Mutations in a minibinder against a PemK/MazF family toxin

The target was a type II toxin-antitoxin system PemK/MazF family toxin from Actinomycetes, or possibly one domain of it.

Target sequence: MSRTPRPGDIFYVTDVSLSLPPEDDREVHASRRPCLILSCEEKNSQPGWPILLIAPISSSTNRRTQYCVKLGAGEGNLPRKCWVRVPAVQPLAKDDISDYLGSISQARLEEVQAGLMMYMGIDLASTEEELGSAGITFDPSL

Starting binder: MTPYEILMSASAEAARALIEELKERLRRVERAYPGNPLIVDFASDLYGVAVDLLERHLERLAQ

The two are predicted to dock like this:
């Protein structure tokens, strides 16, 4: 029985269990991919909650966006530098994770979480715009 | 500024306003998809990540 997944943990997932863009399909059959756990421990431990929220990690893509977070070699026991693919965030059935690899620091996890917020269009810039329209001002972000 | 740096510069008032907006967005999903628990569970996880991050920021500001 593997450990209960926590936010910031990295687990391996067989590529066939992931919904990925077609250009990644060549490696799906023979490989597994590290994935960062984003869902909270409370939900991850509930037998009746059917999914984890995960983001795949990749070392071989040049498709970087402002939302991806670069991880250095050794972070989370990853063997080389790679990127958390925030735009590929997706639900995963709890039984589809396999081996635990390692965990990233709280500070790095929060960088990923902030990137996810911005990708989802849920950010302080949008809130600041609304507050500015009502005559309320706070620290500009962009 | 990175998304993280933007977040860390937010006032407590802005963070609280955004938390309430995120909770309202989740309620809208719940009402729009009452027969699709997977969509609701997924949205709950997504908005929960953001709410938890903002609540940690508020905790740090209160120290």
């Amino acid at each position: 029985m593997s450990r209960t997944p926590r936010p910031g943990d990295i687990f391996y997932v067989t590529d066939v269990s992931l919904s990925l863009p077609p250009e990644d399909d060549r490696e799906v059959h023979a490989s597994r991919r590290p994935c960062l756990i984003l869902s909270c421990e409370e939900k991850n431990s509930q037998p009746g909650w059917p999914i984890l929220l995960i983001a795949p990690i990749s070392s071989s893509t040049n498709r970087r966006t402002q939302y991806c977070v670069k991880l250095g070699a050794g972070e989370g026991n990853l063997p080389r530098k790679c990127w958390v693919r925030v735009p590929a965030v997706q639900p995963l059935a709890k039984d589809d994770i396999s081996d635990y690899l390692g965990s990233i620091s709280q500070a790095r996890l929060e960088e990923v979480q902030a990137g996810l917020m911005m990708y989802m269009g849920i950010d302080l810039a949008s809130t600041e715009e609304e507050l500015g329209s009502a005559g309320i001002t706070f620290d500009p972000s962009l | 500024m990175t998304p993280y740096e933007i977040l860390m510069s937010a006032s407590a008032e802005a963070a609280r306003a955004l938390i309430e907006e995120l909770k309202e967005r989740l309620r809208r999903v719940e009402r729009a998809y009452p027969g699709n628990p997977l969509i609701v569970d997924f949205a709950s996880d997504l908005y929960g990540v953001a709410v938890d991050l903002l609540e940690r920021h508020l905790e740090r500001l209160a120290q």

All structures and changes in binding described here were computed rather than measured.

1. M1H and A50I together left predicted binding about level, so the starting design remained the incumbent. His1, at the binder's tip, made no steady contact. In helix 3, Ala50 had touched only the target's Met117, whereas the larger Ile50 also reached Leu116 and Met120. Contacts lost by the binder's Tyr4 and Leu46 may have offset this gain.

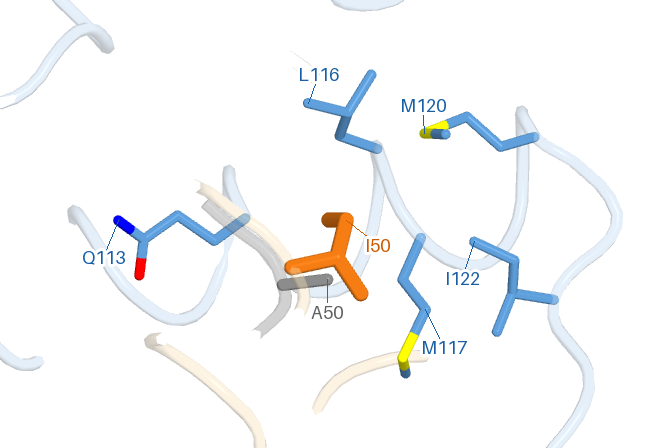
A50I beside target Leu116, Met117 and Met120, with the old side chain gray, the new one orange and target residues blue. Only one of the repeated predictions is pictured each time, with dashes for its possible hydrogen bonds; the discussion ignores those that don't recur across predictions.

2. A10V with R60Q gave a poorer predicted binder. The loop residue Ala10 had rested against the target's Leu124, a contact Val10 did not keep. In helix 3, neutral Gln60 could not reproduce the arginine's salt bridge to target Glu110. Either loss could have been responsible.

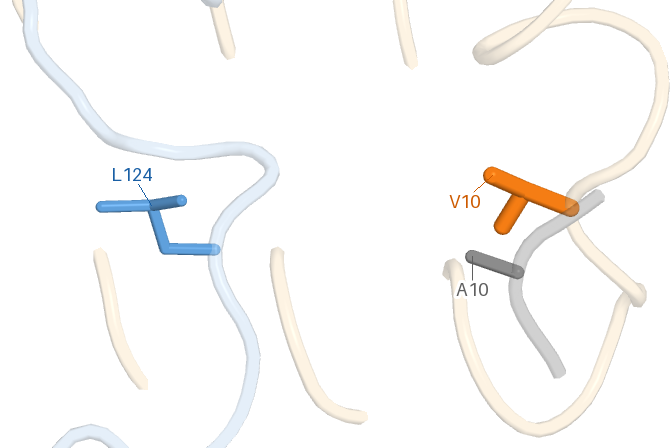
A10V near target Leu124.

3. Predicted affinity decreased sharply with F42M and R60Y, both in helix 3. No reliable bound arrangement emerged. The mutations removed an aromatic ring lying against the target's Leu53, Gln90 and Pro91, along with a positive charge paired with its Glu110.

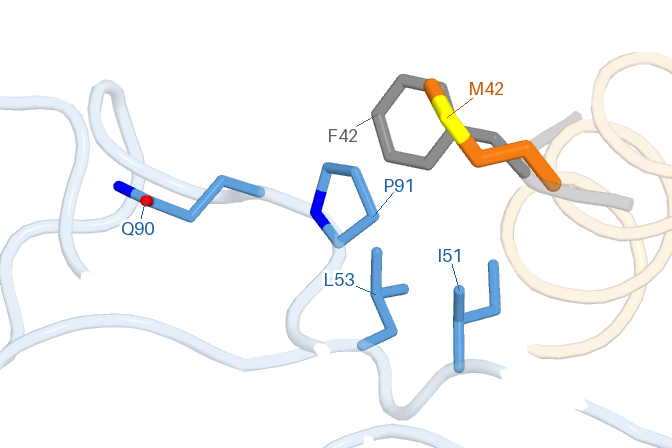
F42M among target Ile51, Leu53, Gln90 and Pro91.

4. L22A, R25Q and V49P were predicted to diminish binding greatly. In helix 2, Ala22 and Gln25 only grazed the target's Ile122. Val49 had touched target Leu38, Gln113 and Leu116, of which Pro49 kept just Gln113. Proline lacks a backbone amide hydrogen and may have distorted helix 3, though its effect was not isolated.

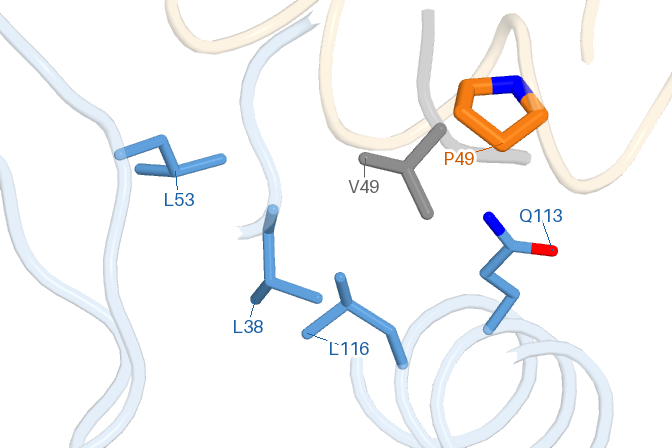
V49P with target Leu38, Gln113 and Leu116.

5. With I6R and F42L, predicted binding was weaker. In helix 1, position 6 traded nonpolar contact with the target's Leu124 for a salt bridge to Asp123. Leu42 touched target Ile51 and Pro91 but lost Leu53 and Gln90, suggesting that an aliphatic chain covered this patch less well than a ring.

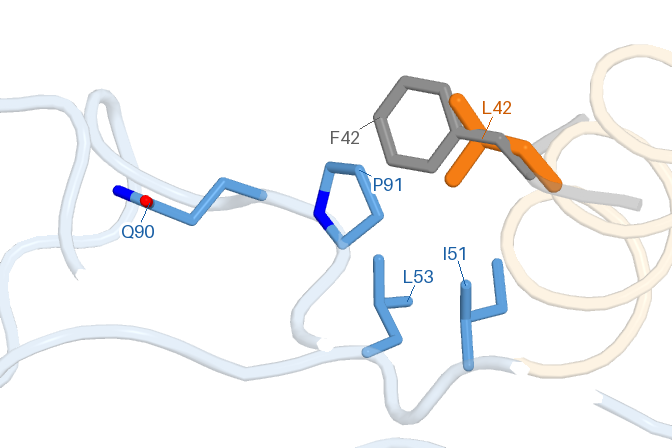
F42L against target Ile51, Leu53, Gln90 and Pro91.

6. S11R and L22E made a much poorer predicted binder, whose position on the target was uncertain. Ser11, in a loop, had scarcely met the target, while Leu22 had lain against its Ile122. A carboxylate beside that nonpolar side chain was plausibly costly, but the bulky Arg11 may also have interfered.

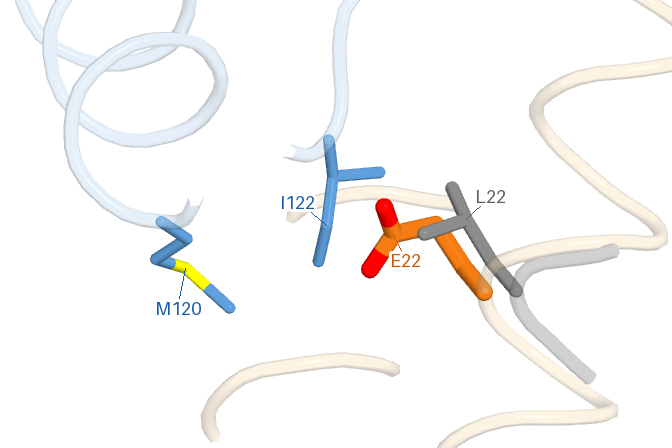
L22E near target Met120 and Ile122, with the variant overlaid on the earlier design's pose.

7. The helix 3 pair L38F and L54Q decreased predicted affinity steeply. The binder's Leu38 had contacted target Ile51, and its Leu54 target Met117. One nonpolar contact was given more bulk and the other made polar, but without a dependable model of the complex their effects could not be separated.

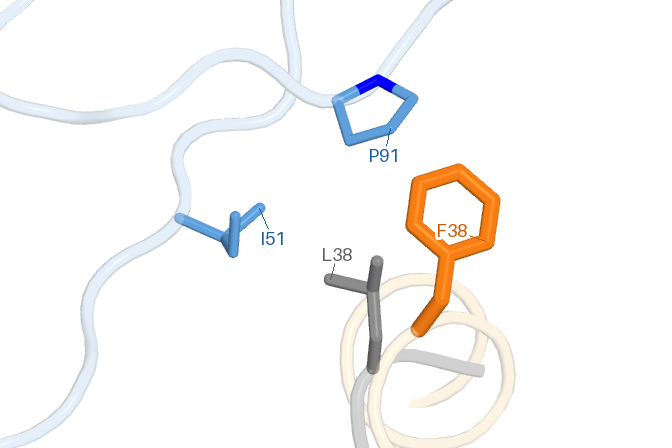
L38F beside target Ile51 and Pro91.

8. Predicted binding was far weaker after S44A and L46I in helix 3. Ser44 had hydrogen-bonded to the target's Lys43 and touched Trp49, and alanine, lacking a hydroxyl, kept neither contact. Ile46 retained target Leu53 and Met120 but lost Val89 and Leu116. The binder's Asp45 also lost its hold on Trp49, so disruption of this polar cluster was a plausible cause.

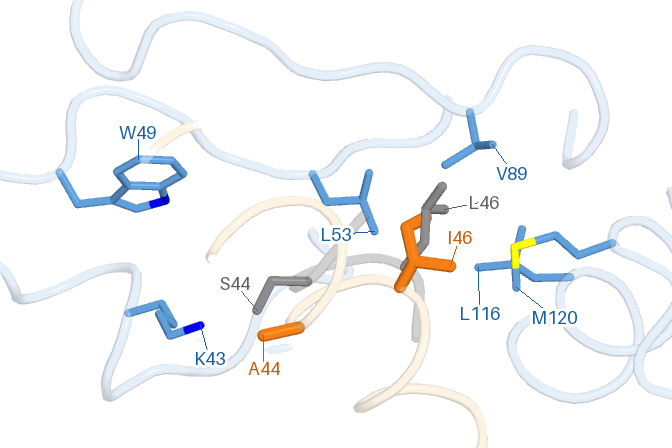
S44A and L46I with target Lys43, Trp49, Leu53, Val89, Leu116 and Met120.

9. A10L combined with F42S was predicted to diminish binding severely. Leu10 merely brushed the target's Leu124 despite its greater size. Small, polar Ser42 hardly reached target Ile51 and Pro91, presumably leaving bare the surface that phenylalanine had covered.

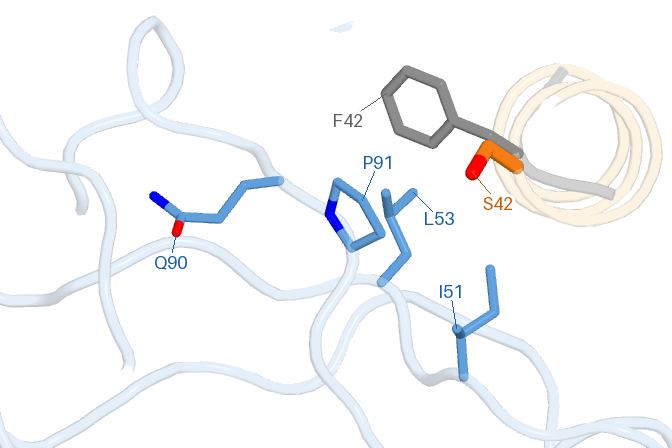
F42S facing target Ile51, Leu53, Gln90 and Pro91.

10. Y4R, A14R and S44D produced no clear change in predicted affinity, and the incumbent stood. Arg4 in helix 1 replaced a hydrogen bond to the target's Glu110 with a salt bridge, and Arg14 in helix 2 bonded to the target backbone at Asp123 and Ala125. Asp44 kept target Trp49 and paired with Lys43. These complementary additions brought no net benefit, perhaps because charged groups are costly to strip of water.

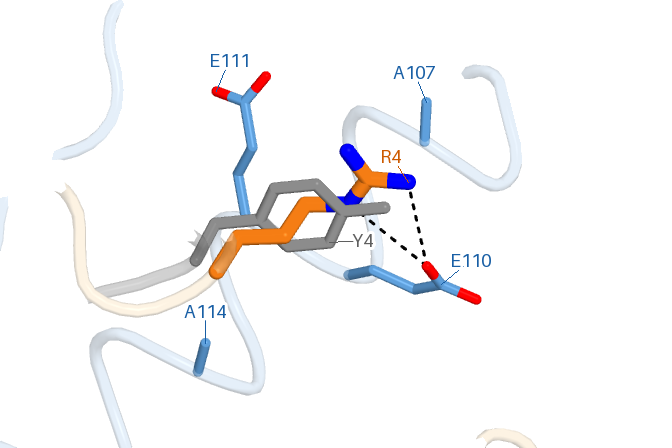
Y4R alongside target Ala107, Glu110 and Glu111.

11. I6Q and D41K were predicted to boost binding, and this variant became the incumbent. Gln6 gave up close contact with the target's Leu124. In helix 3, Asp41 had touched only target Trp49, whereas the longer Lys41 also lay along Pro50 and hydrogen-bonded to the backbone of Gly48. That reach may have helped, although neither mutation was tried alone.

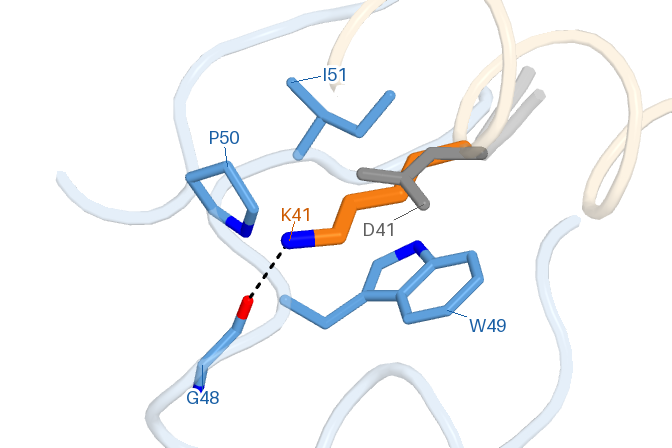
D41K at target Gly48, Trp49 and Pro50.

12. Q6V and L46A gave weaker predicted binding than the new incumbent. Val6 restored contact with the target's Leu124, but Ala46 lost target Leu116 and barely reached Leu53 and Met120. A lone methyl group was probably too small for this hydrophobic site.

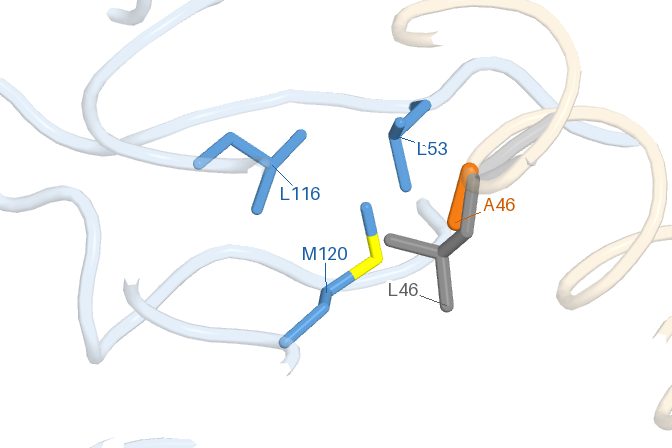
L46A opposite target Leu53, Leu116 and Met120.

13. L7P with R56M yielded a far poorer predicted binder, which could not be placed with confidence. Leu7 had contacted the target's Leu124, and Arg56 in helix 3 had touched Gln106 and formed a salt bridge with Glu110. Proline may have disturbed helix 1, and methionine offered no charge.

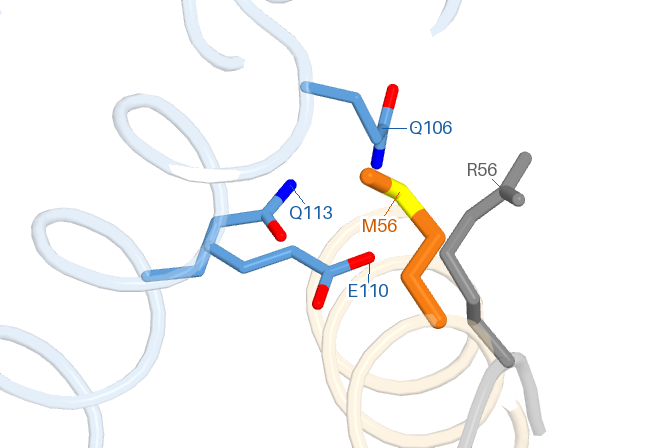
R56M near target Gln106 and Glu110, with the variant superimposed on the earlier design's pose.

14. Predicted affinity increased with A14V and A50I, and both were carried forward. Val14 added the target's Thr127 to an existing contact with Glu128, while Ile50 again extended from Met117 to Leu116 and Met120. Added nonpolar surface plausibly helped. Since A50I had brought no gain alongside M1H, the benefit may have depended on Val14 or the altered background.

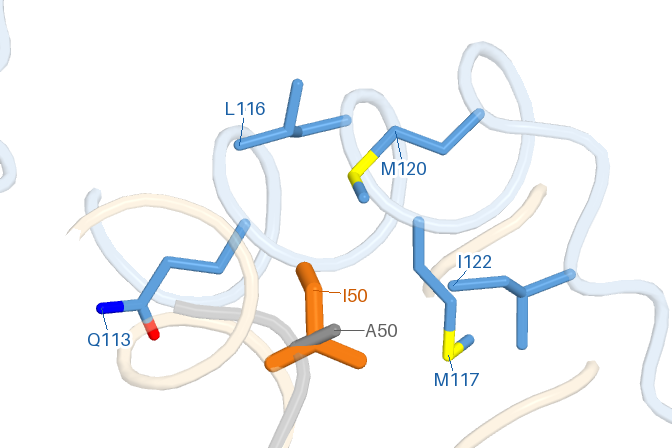
A50I among target Leu116, Met117 and Met120.

15. L18A, L22A and L46T made a better predicted binder, which took over as the incumbent. Both helix 2 alanines largely withdrew from the target's Ile122, and Thr46 kept the leucine's contacts with Leu116 and Met120. Meanwhile, the binder's Arg25 gained a hydrogen bond to the backbone of target Met120, and its Leu7 and Val14 reached Leu124. Smaller side chains may have let the helices settle differently, since the mutated residues' own contacts did not explain the gain.

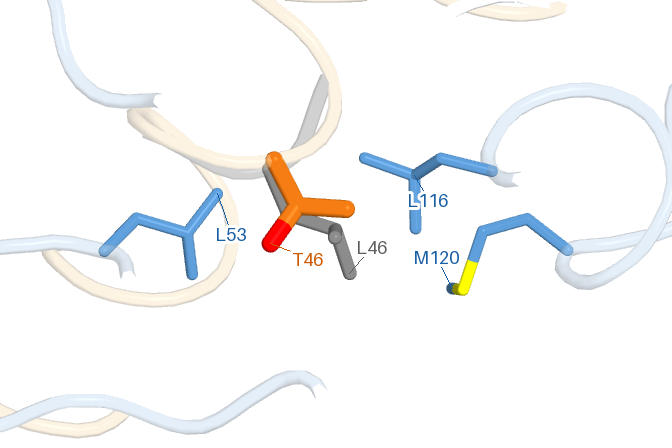
L46T beside target Leu53, Leu116 and Met120.

16. K41D and T46V left predicted binding essentially unchanged and were not adopted. Asp41 lost the target's Gly48 and Pro50 but kept Trp49 and touched Ile51. Val46, similar in shape to threonine, added target Leu53. Either the effects cancelled, or neither the lysine nor the hydroxyl mattered much here.

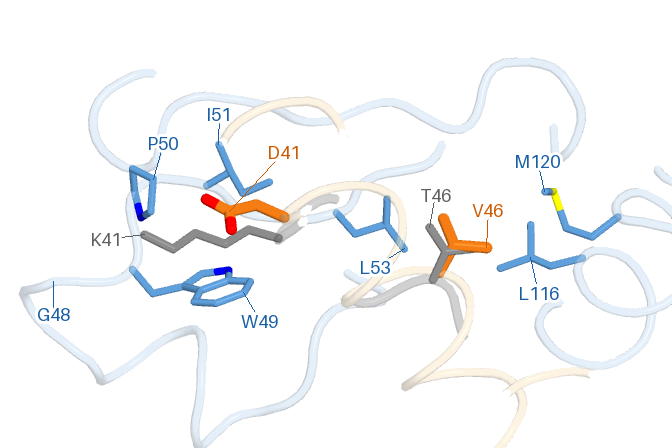
K41D and T46V with target Gly48, Trp49, Pro50, Ile51, Leu53, Leu116 and Met120.

17. A22R and D45F were predicted to diminish binding drastically, and no credible complex was obtained. Asp45 in helix 3 had formed a salt bridge with the target's Lys43 and a hydrogen bond with Trp49, neither of which a phenyl ring could supply. Arg22 also introduced bulk and charge near target Ile122, so the cause remained ambiguous.

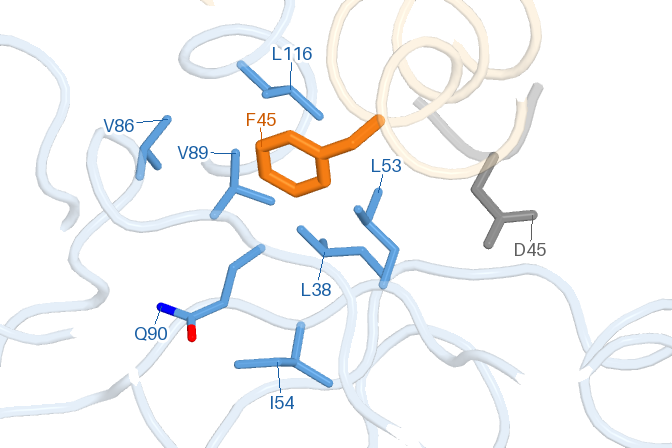
D45F near target Leu38, Leu53, Val89 and Leu116, with the variant laid over the earlier design's pose.

18. Predicted affinity decreased with Y47I and L53R in helix 3. Ile47 lost the tyrosine's contact with the target's Ile122. Arg53 gave up target Ala114 while bonding to Glu110 and Gln113, but the binder's Arg56 lost its own salt bridge to Glu110. The two arginines may have competed for one carboxylate.

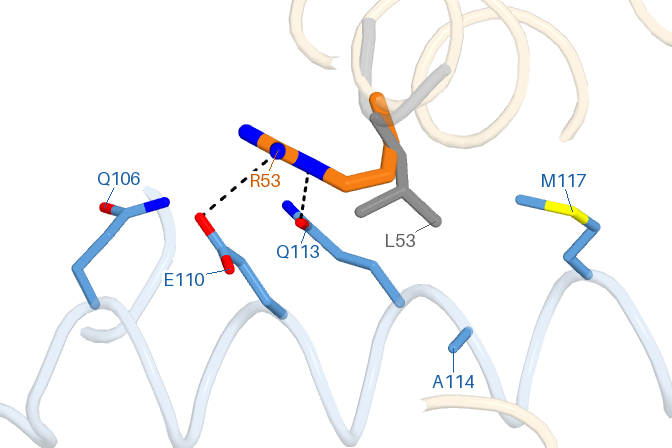
L53R with target Glu110, Gln113 and Ala114.

19. V14L, K41L and R56Y resulted in much weaker predicted binding. Leu14 lost the valine's contacts with the target's Leu124, Thr127 and Glu128, and Leu41 kept only Trp49. Uncharged Tyr56 made no lasting contact where arginine had paired with target Glu110. Any of these losses could have contributed.

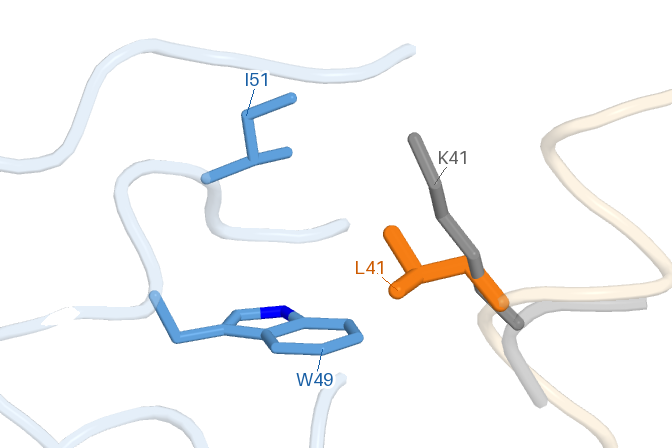
K41L near target Trp49 and Ile51, with the old binder overlaid on the new pose.

The best design overall was variant 15, a far better predicted binder than the start, with a confidently modelled interface. It carried I6Q, A14V, L18A, L22A, D41K, L46T and A50I.

Final binder: MTPYEQLMSASAEVARAAIEEAKERLRRVERAYPGNPLIVKFASDTYGVIVDLLERHLERLAQ

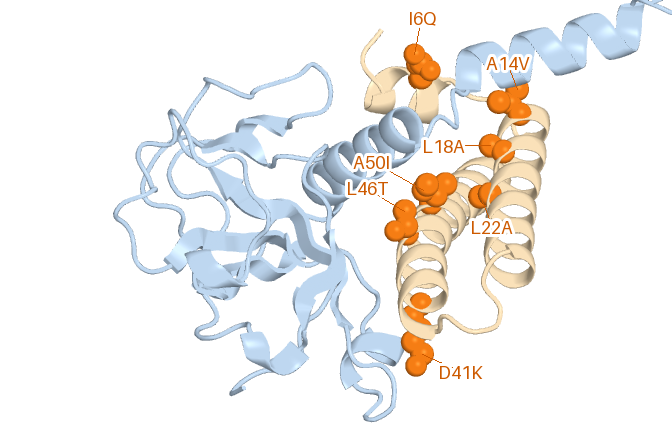
The final complex, with the target pale blue, the binder pale orange and side chains that differ from the start as orange spheres.

The predictions favored an interface carried mainly by binder helix 3, although mutations always came in groups and single-position preferences remained inferences. Its nonpolar face had aromatic Phe42 against target Leu53, Gln90 and Pro91, with Val49, Ile50, Leu53 and Leu54 along the target helix spanning Gln113 to Met120. Position 46 accepted threonine, valine or leucine. Polar partners flanked this face: serine or aspartate at 44 and aspartate at 45 for target Lys43 and Trp49, and arginines at 56 and 60 for Glu110. Lysine or aspartate served at 41. In helix 2, the favored combination was valine at 14 and alanines at 18 and 22, with Arg25 reaching the target backbone.

The predictions disfavored variants that put proline in a helix, replaced Phe42, shrank position 46 to alanine, enlarged Ala10, placed a charge at 22 or removed the partners of target Lys43 and Glu110. No variant that added a salt bridge was a better predicted binder.